The starting design is a 63-residue minibinder that lies against its target, a Lactobacillus peptidylprolyl isomerase, using its first and third helices and the loops at both ends.

Target sequence: MAKAVFWMKNGAKIVLDLLPDAAPNTCASFVWTVKHHIYDGHAIQRIVPGKWVDLSYNAFGKKEAKYLLPNEFDLHPDLAPVPVTAGTACMGGYDELGLAGCEVFFPLTDQPQLTGTYPVFAKIVSGFDEIERLGQVQTRPVTDFPYDGVEVNEPAIPQVIDKVTLEPADFTLPAPVRMTHGQVPLTWQ

Starting binder sequence: VKALLSRAENREFFIPAIARRLEARRGRLKAGEASPEETLERVERMPQAEFDAYVDELMRHFI

The predicted pose of the binder on its target:
């Protein structure tokens, strides 16, 4: 089974088993982002205590990461969604639209209301202590966020992903189907 | 590049997403408001510029 390893700047590792059969286009997009170094040196942008760790809300500040995906379950209506639970990795969606991009989040608790809309593309197999630690870091509110009524808490001390690697290193998937023309979230501007 | 969608192809993927959002919000409708089915039919017929403005408004929501 193909794995992804998040190498945290603090020396911790988060290891994922990829689930390409459960979310083929979302996994393809994630593999593409790993191979294109999208996560390298990125400071995690958002912690929602008791809910999730949100790696980015602005496509990692990288032009090449500013794309949406068609909803996985519209592309593949025969797939059974993997439940959104603690110990999974999911791709962010925009409300009930469910148009994933590359903005990975890690649920800290089970989020059944997201199942069937937000695709789970991986399961965490080690590094649970690091996920728990991330959920508990000291934060400060982001006060100039462009949407009203959204809880955005930024780590007070940067929590940095050094890099993400694949195992095997040459693991590959077909290129993802990507929506690169048209409307994008306000946070990407 | 065959993995990148055009504006017309993007619309084909927005339509099911819009349908899902309309259905999720059905319980918020008041008497006299258009049904999800009526709204989706109107959205499906919109000229592209009008469709783009509609999607821009929907994309103003974040969780």
């Amino acid at each position: 089974m193909a794995k992804a390893v998040f190498w945290m700047k603090n020396g911790a590792k988060i290891v994922l088993d990829l689930l390409p059969d459960a979310a083929p286009n979302t996994c393809a997009s994630f593999v593409w982002t790993v191979k294109h170094h999208i996560y390298d040196g990125h400071a995690i942008q958002r912690i929602v205590p008791g809910k999730w760790v949100d790696l980015s809300y602005n496509a990692f500040g990288k032009k090449e990461a500013k794309y949406l995906l068609p909803n996985e379950f519209d592309l593949h209506p025969d797939l059974a969604p993997v439940p959104v639970t603690a110990g999974t990795a999911c791709m962010g969606g925009y409300d009930e639209l469910g148009l994933a991009g590359c903005e990975v989040f890690f649920p800290l608790t089970d989020q059944p209301q997201l199942t069937g809309t937000y695709p789970v593309f991986a399961k965490i197999v080690s590094g649970f202590d690091e996920i728990e630690r991330l959920g508990q870091v000291q934060t400060r509110p982001v006060t100039d966020f462009p949407y009203d009524g959204v809880e955005v808490n930024e780590p007070a001390i940067p929590q940095v992903i050094d890099k993400v690697t694949l195992e095997p290193a040459d693991f590959t998937l077909p290129a993802p189907v990507r929506m690169t023309h048209g409307q994008v979230p306000l946070t990407w501007q | 590049v065959k993995a990148l969608l055009s504006r017309a192809e993007n619309r084909e993927f927005f339509i099911p997403a819009i349908a899902r959002r309309l259905e999720a919000r059905r319980g918020r409708l008041k008497a006299g408001e258009a049904s999800p089915e009526e709204t989706l039919e109107r959205v499906e017929r919109m000229p592209q510029a009008e469709f783009d403005a509609y999607v821009d408004e929907l994309m103003r929501h974040f969780i």

The binder's opening loop pairs backbone to backbone with target Arg178. Along its first helix, Phe13, Phe14 and Ala17 meet hydrophobic side chains, while arginines form salt bridges with target Asp74, Asp95 and Glu96. Near its far end, Phe62 sits among the target's aromatic rings.

All structures and outcomes here come from computer predictions of the interface, not from measurements.

## Design 1: position 14

Will changing phenylalanine 14 to tyrosine let the binder engage the target more strongly? No, it is predicted to bind about as strongly. This first-helix ring keeps target Leu99 and Met179, adds Leu97, Gln183 and Pro185, and hydrogen-bonds to the Gln183 backbone. The cost of taking a hydroxyl out of water may cancel those gains. The starting design stays.

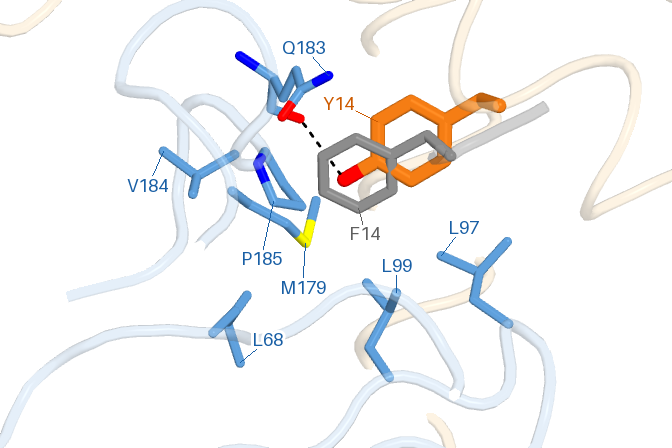
Phenylalanine 14 to tyrosine, with the old side chain gray, the new one orange, and target residues including Leu99, Met179 and Gln183 blue. These views use one predicted model apiece and draw its polar contacts as dashes; the text counts only contacts that most of the models share.

## Design 2: positions 3 and 62

Which way does binding move with alanine 3 to proline and phenylalanine 62 to tyrosine? Upward in the prediction, and both substitutions are carried forward. Ala3 made a backbone hydrogen bond with target Arg178, which Pro3 only grazes. Tyr62 keeps target Tyr94, Tyr147 and Val150 but loses Tyr57 and Phe145. These thinner contacts do not explain the gain, and neither substitution can be credited alone.

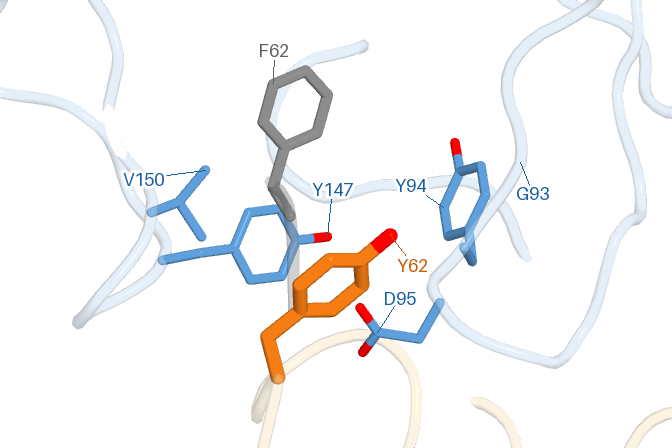
Phenylalanine 62 to tyrosine near target Tyr94, Tyr147 and Val150, with the old binder laid onto the new pose.

## Design 3: positions 6 and 59

Do serine 6 to aspartate and methionine 59 to tyrosine improve binding? No, predicted binding worsens. Binder position 6 has no lasting contact either way. In the third helix, Tyr59 adds target Leu68 to methionine's packing but loses a backbone hydrogen bond to target Tyr147. A rigid ring may fit less comfortably, though the aspartate could also contribute.

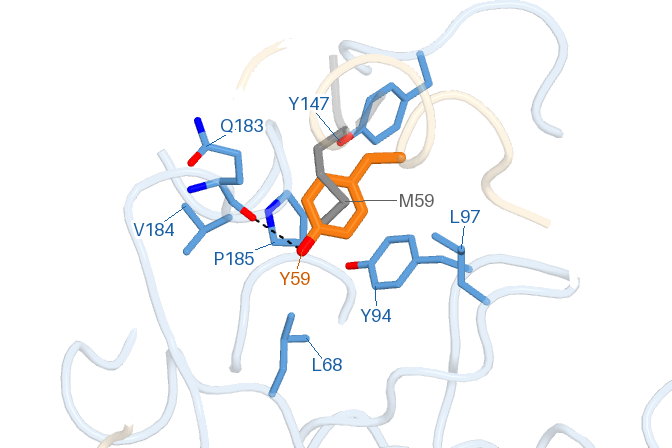
Methionine 59 to tyrosine near target Leu68, Tyr94 and Tyr147.

## Design 4: position 10

Consider asparagine 10 to phenylalanine. Does it raise, lower or preserve binding? It sharply lowers predicted binding. Asn10, in the first helix, rested on target Met179. The variant cannot be placed reliably, so there are no new contacts to explain the drop.

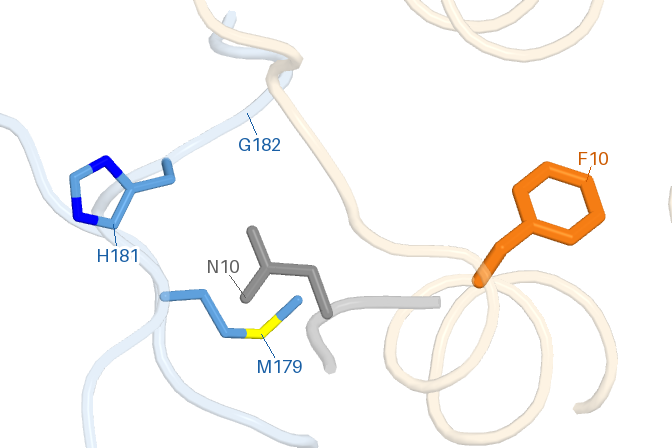
Asparagine 10 to phenylalanine near target Met179 and His181, with the variant laid onto the earlier pose.

## Design 5: position 2

Does lysine 2 to tryptophan weaken or strengthen the binder's grip? It weakens the modelled grip. Lys2 only brushed target Val177, whereas Trp2 lies against target Tyr94, Pro146 and Tyr147, with the binder sitting differently. The large ring may favor a competing arrangement with a poorer overall fit.

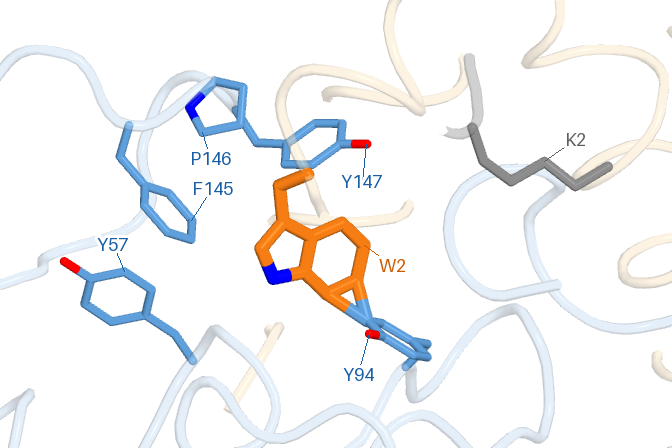
Lysine 2 to tryptophan near target Tyr94, Pro146 and Tyr147, with the old binder laid onto the new pose.

## Design 6: positions 4 and 16

True or false: leucine 4 to glutamate with proline 16 to leucine would outperform the best design so far? True, by prediction, and both are kept. Glu4 makes less contact with target Arg178 than leucine did, and Leu16 rests on target Asp74 as proline did. Binder Arg20 trades its hydrogen bonds to the target backbone for one to target Asn71, and binder Met59 loses its bond to target Tyr147.

The contacts offer no clear reason. Removing a proline may steady the first helix, and glutamate may suit the nearby positive charge, but the effects cannot be separated.

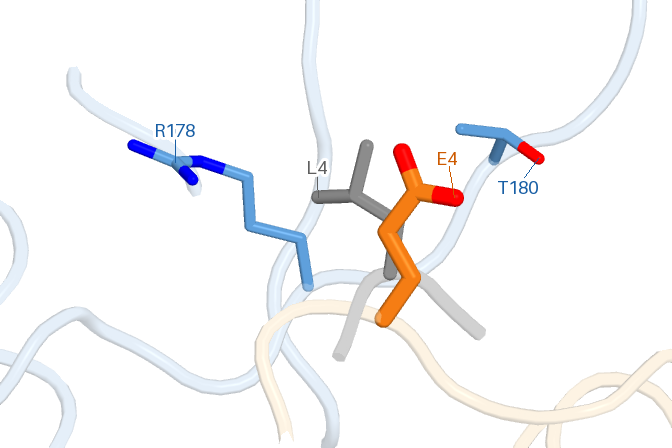
Leucine 4 to glutamate beside target Arg178 and Thr180.

## Design 7: position 17

Will alanine 17 to glutamine let the binder engage more strongly? No, it is predicted to bind far less strongly. Ala17 tucked its methyl group against target Leu97 and Leu99, and the variant finds no dependable placement. A longer, polar side chain probably does not fit this hydrophobic spot.

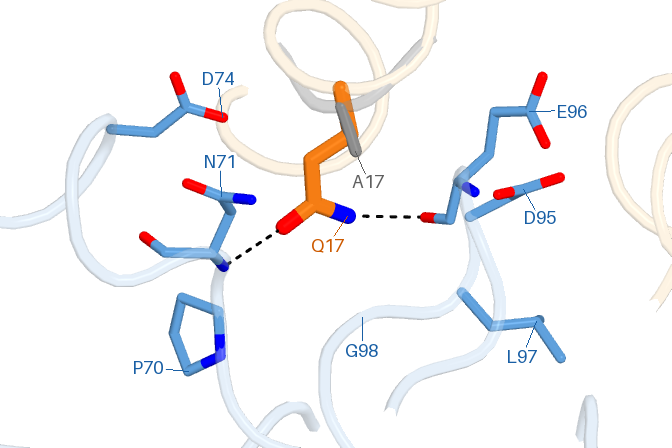
Alanine 17 to glutamine near target Asn71, Asp74 and Leu97.

## Design 8: position 10

In which direction does asparagine 10 to phenylalanine move binding now that Glu4 and Leu16 are present? Upward: predicted binding improves, making this the best design so far. Asn10 touched target Met179 and hydrogen-bonded to the Thr180 backbone. Phe10 gives up that bond but spans target Leu68, Leu69, Pro70 and Met179, plausibly burying more hydrophobic surface. Binder Glu4 also gains a salt bridge with target Arg178, although binder Phe13 loses some packing.

The same substitution fared badly in design 4, so its value appears to depend on the rest of the binder.

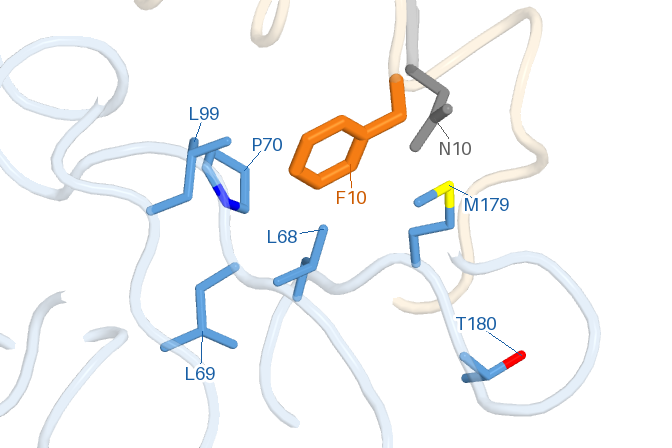
Asparagine 10 to phenylalanine among target Leu68, Leu69, Pro70 and Met179.

## Design 9: positions 20 and 60

Do arginine 20 to tyrosine and arginine 60 to histidine improve binding? No, computed binding is much worse, and the binder sits differently. Arg20 formed a salt bridge with target Asp74 and hydrogen bonds to the backbone of Glu96 and Leu97; Tyr20 instead meets target Pro70 and Met179. His60 loses the backbone pairing that Arg60 had with target Asp148. Losing either polar anchor could unseat the binder.

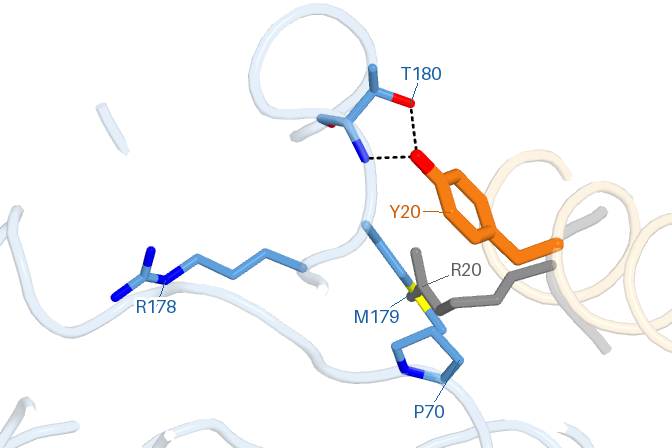
Arginine 20 to tyrosine near target Pro70 and Met179, with the old binder laid onto the new pose.

## Design 10: positions 3 and 4

Consider proline 3 to alanine with glutamate 4 to phenylalanine. Is binding raised, lowered or preserved? It is greatly lowered in the prediction, which yields no trustworthy placement. Both original residues held target Arg178, Pro3 through its backbone and Glu4 through a salt bridge. The lost charge, a looser loop, or both may be responsible.

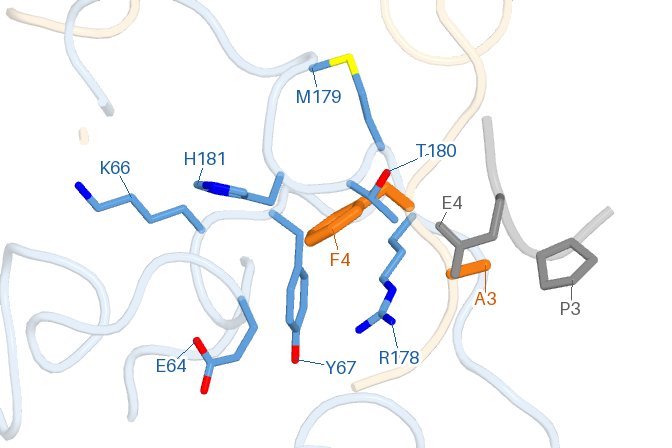
Proline 3 to alanine and glutamate 4 to phenylalanine near target Arg178 and Thr180, with the variant laid onto the earlier pose.

## Design 11: positions 6 and 16

Would you say serine 6 to aspartate with leucine 16 to methionine weakens or strengthens the grip? Neither: the predicted grip is essentially unchanged, and the pair is not kept. Binder position 6 still skims target Met179, and Met16 leans on target Asp74 as leucine did. Both leucine and methionine suit a helix, which may explain the tie.

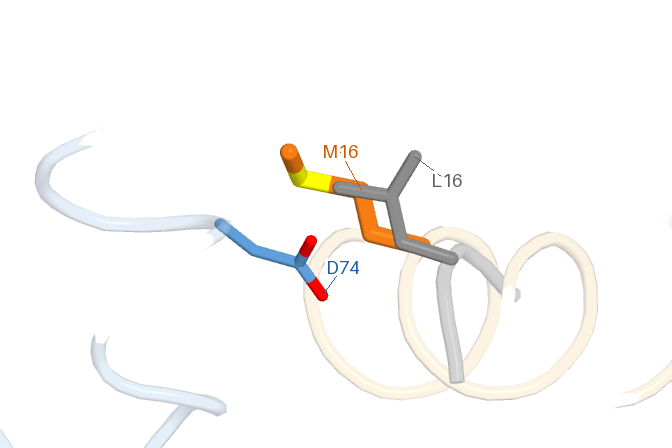
Leucine 16 to methionine beside target Asp74.

## Design 12: positions 10 and 14

True or false: phenylalanine 10 to leucine with phenylalanine 14 to methionine would beat the best design so far? False, it is predicted to fall far short. Leu10 keeps target Met179 and reaches His181 but loses Leu68, Leu69 and Pro70. Met14 keeps target Leu99 but loses Leu68 and Met179. Hydrophobic character alone seems insufficient for this pair, with the broad rings covering surface that their replacements miss.

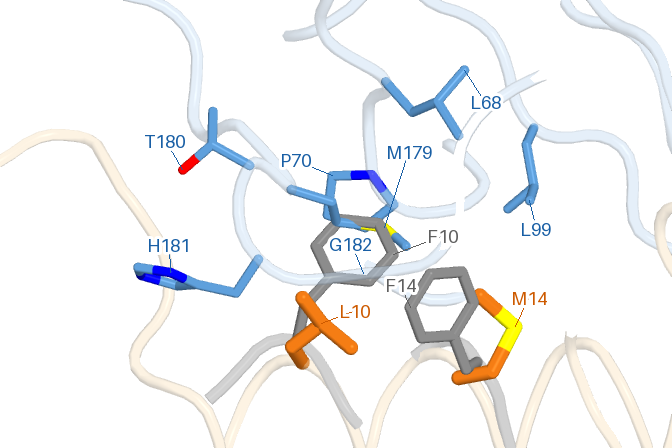
Phenylalanine 10 to leucine and phenylalanine 14 to methionine near target Leu68, Pro70, Leu99 and Met179.

## Design 13: position 61

Will histidine 61 to tryptophan make the binder engage more strongly? No, it is expected to bind much less strongly. His61, in the closing loop, lightly touched target Tyr94 and Asp95, while Trp61 presses on target Asp95 and Asp148. A bulky, mostly nonpolar ring may shield these acids from water, though the contacts hardly explain so large a drop.

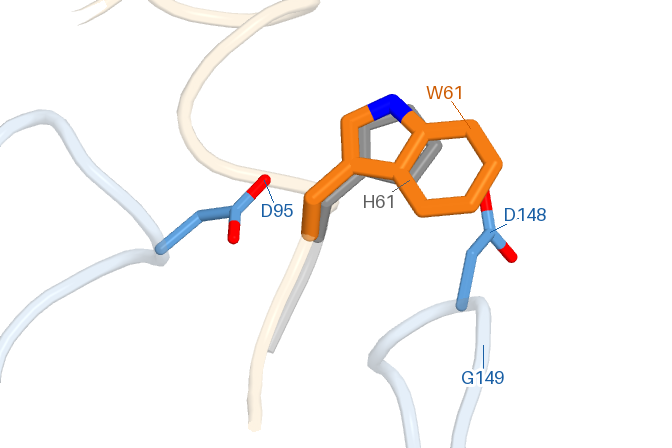
Histidine 61 to tryptophan near target Asp95, Asp148 and Gly149.

## Design 14: position 62

Which way does tyrosine 62 to arginine move binding? Predicted binding moves in neither direction, so tyrosine stays. Tyr62 lay against target Arg46, Tyr57, Phe145, Tyr147 and Val150 and hydrogen-bonded to Asp54. Arg62 keeps target Tyr57 and Tyr147, hydrogen-bonds to Tyr94 and forms a salt bridge with Glu103. The new polar interactions may offset the lost packing.

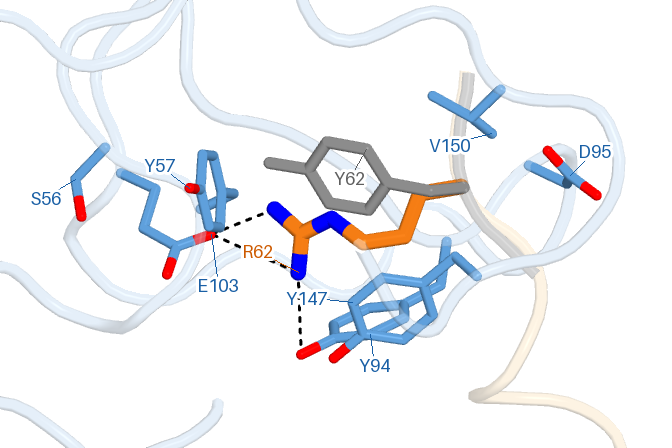
Tyrosine 62 to arginine among target Tyr57, Tyr94, Glu103 and Tyr147.

## Design 15: position 10

Does phenylalanine 10 to lysine improve binding? No, it makes modelled binding far worse. Lys10 touches target Met179 and bonds to the Thr180 backbone, much as asparagine did, but loses target Leu68, Leu69 and Pro70. The binder shifts, and its Glu4 loses the salt bridge with target Arg178. A flexible, charged chain seems a poor match for this hydrophobic patch.

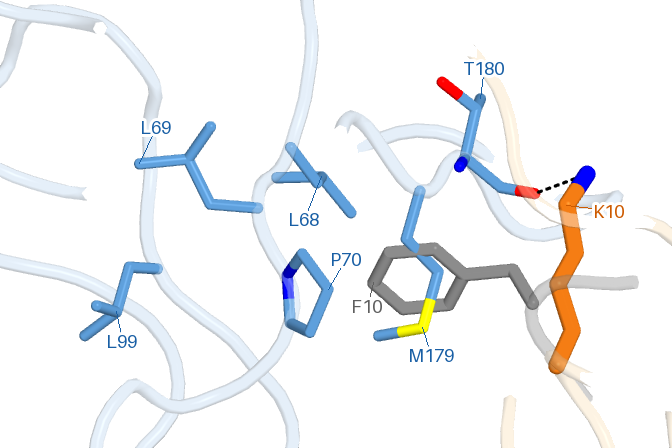
Phenylalanine 10 to lysine near target Leu68, Pro70, Met179 and Thr180.

## Design 16: position 17

Consider alanine 17 to glycine. Does it raise, lower or preserve binding? It lowers predicted binding, despite some new contacts elsewhere. Without the methyl group, Gly17 loses target Leu99 and scarcely reaches Leu97, and glycine may also loosen the helix. Together with the glutamine result, this suggests a space sized for alanine.

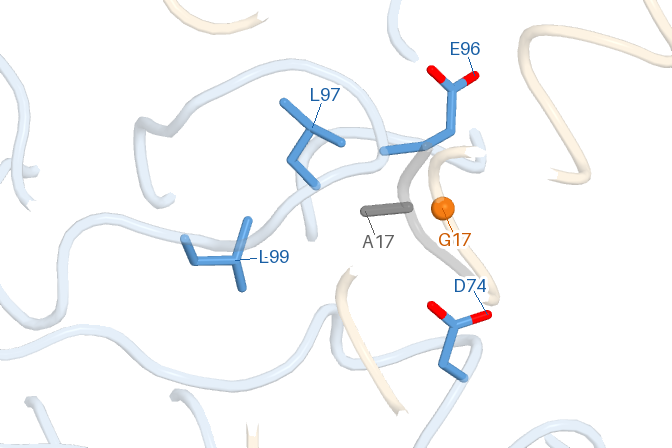
Alanine 17 to glycine near target Leu97 and Leu99.

## Design 17: positions 20 and 63

Do arginine 20 to threonine and isoleucine 63 to arginine weaken or strengthen the grip? They greatly weaken the predicted grip, and the binder takes up a different position. Thr20 loses arginine's salt bridge and hydrogen bonds, merely brushing target Gln183. Ile63 nestled against target Trp52, Asp95, Leu114 and Tyr118. Arg63 keeps both aromatic partners and gains a salt bridge with target Asp54, but brings its positive charge close to target Arg46. The lost anchor and the repulsion could each contribute.

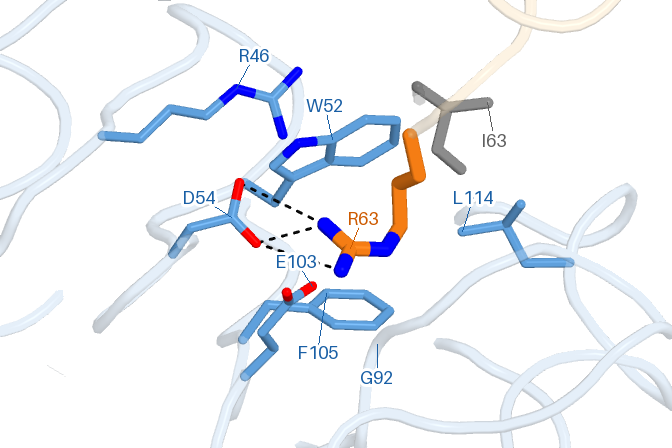
Isoleucine 63 to arginine near target Arg46, Trp52 and Asp54.

## What this target wants from a binder

The best design overall is design 8, which has a confidently modelled interface and is predicted to bind far better than the start. It carries alanine 3 to proline, leucine 4 to glutamate, asparagine 10 to phenylalanine, proline 16 to leucine and phenylalanine 62 to tyrosine.

Final binder sequence: VKPELSRAEFREFFILAIARRLEARRGRLKAGEASPEETLERVERMPQAEFDAYVDELMRHYI

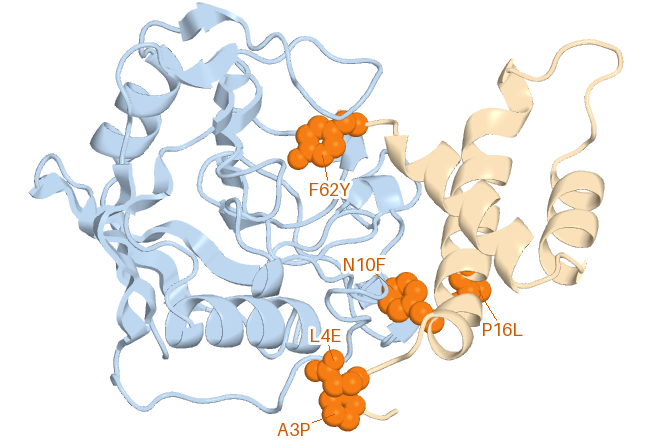
The final complex, with the target pale blue, the binder pale orange and the side chains that differ from the start as orange spheres.

The predictions favor a first helix with aromatic rings at binder positions 10 and 14, covering target Leu68, Pro70, Leu99 and Met179, although Phe10 helps only once Glu4 and Leu16 are in place. They also favor a small alanine at 17, a helix-friendly leucine or methionine at 16, and designs that retain Arg20 facing target Asp74.

In the opening loop, the favored binder pairs its backbone with target Arg178 and offers it an acid from position 4. At the other end, it keeps methionine at 59 and isoleucine at 63, while 62 accepts tyrosine or arginine.

The predictions disfavor tryptophan at binder position 2 or 61, lysine at 10, and glutamine or glycine at 17. The preferences at 3, 4, 16, 20, 59 and 63 are less certain, because they rest on substitutions made in pairs.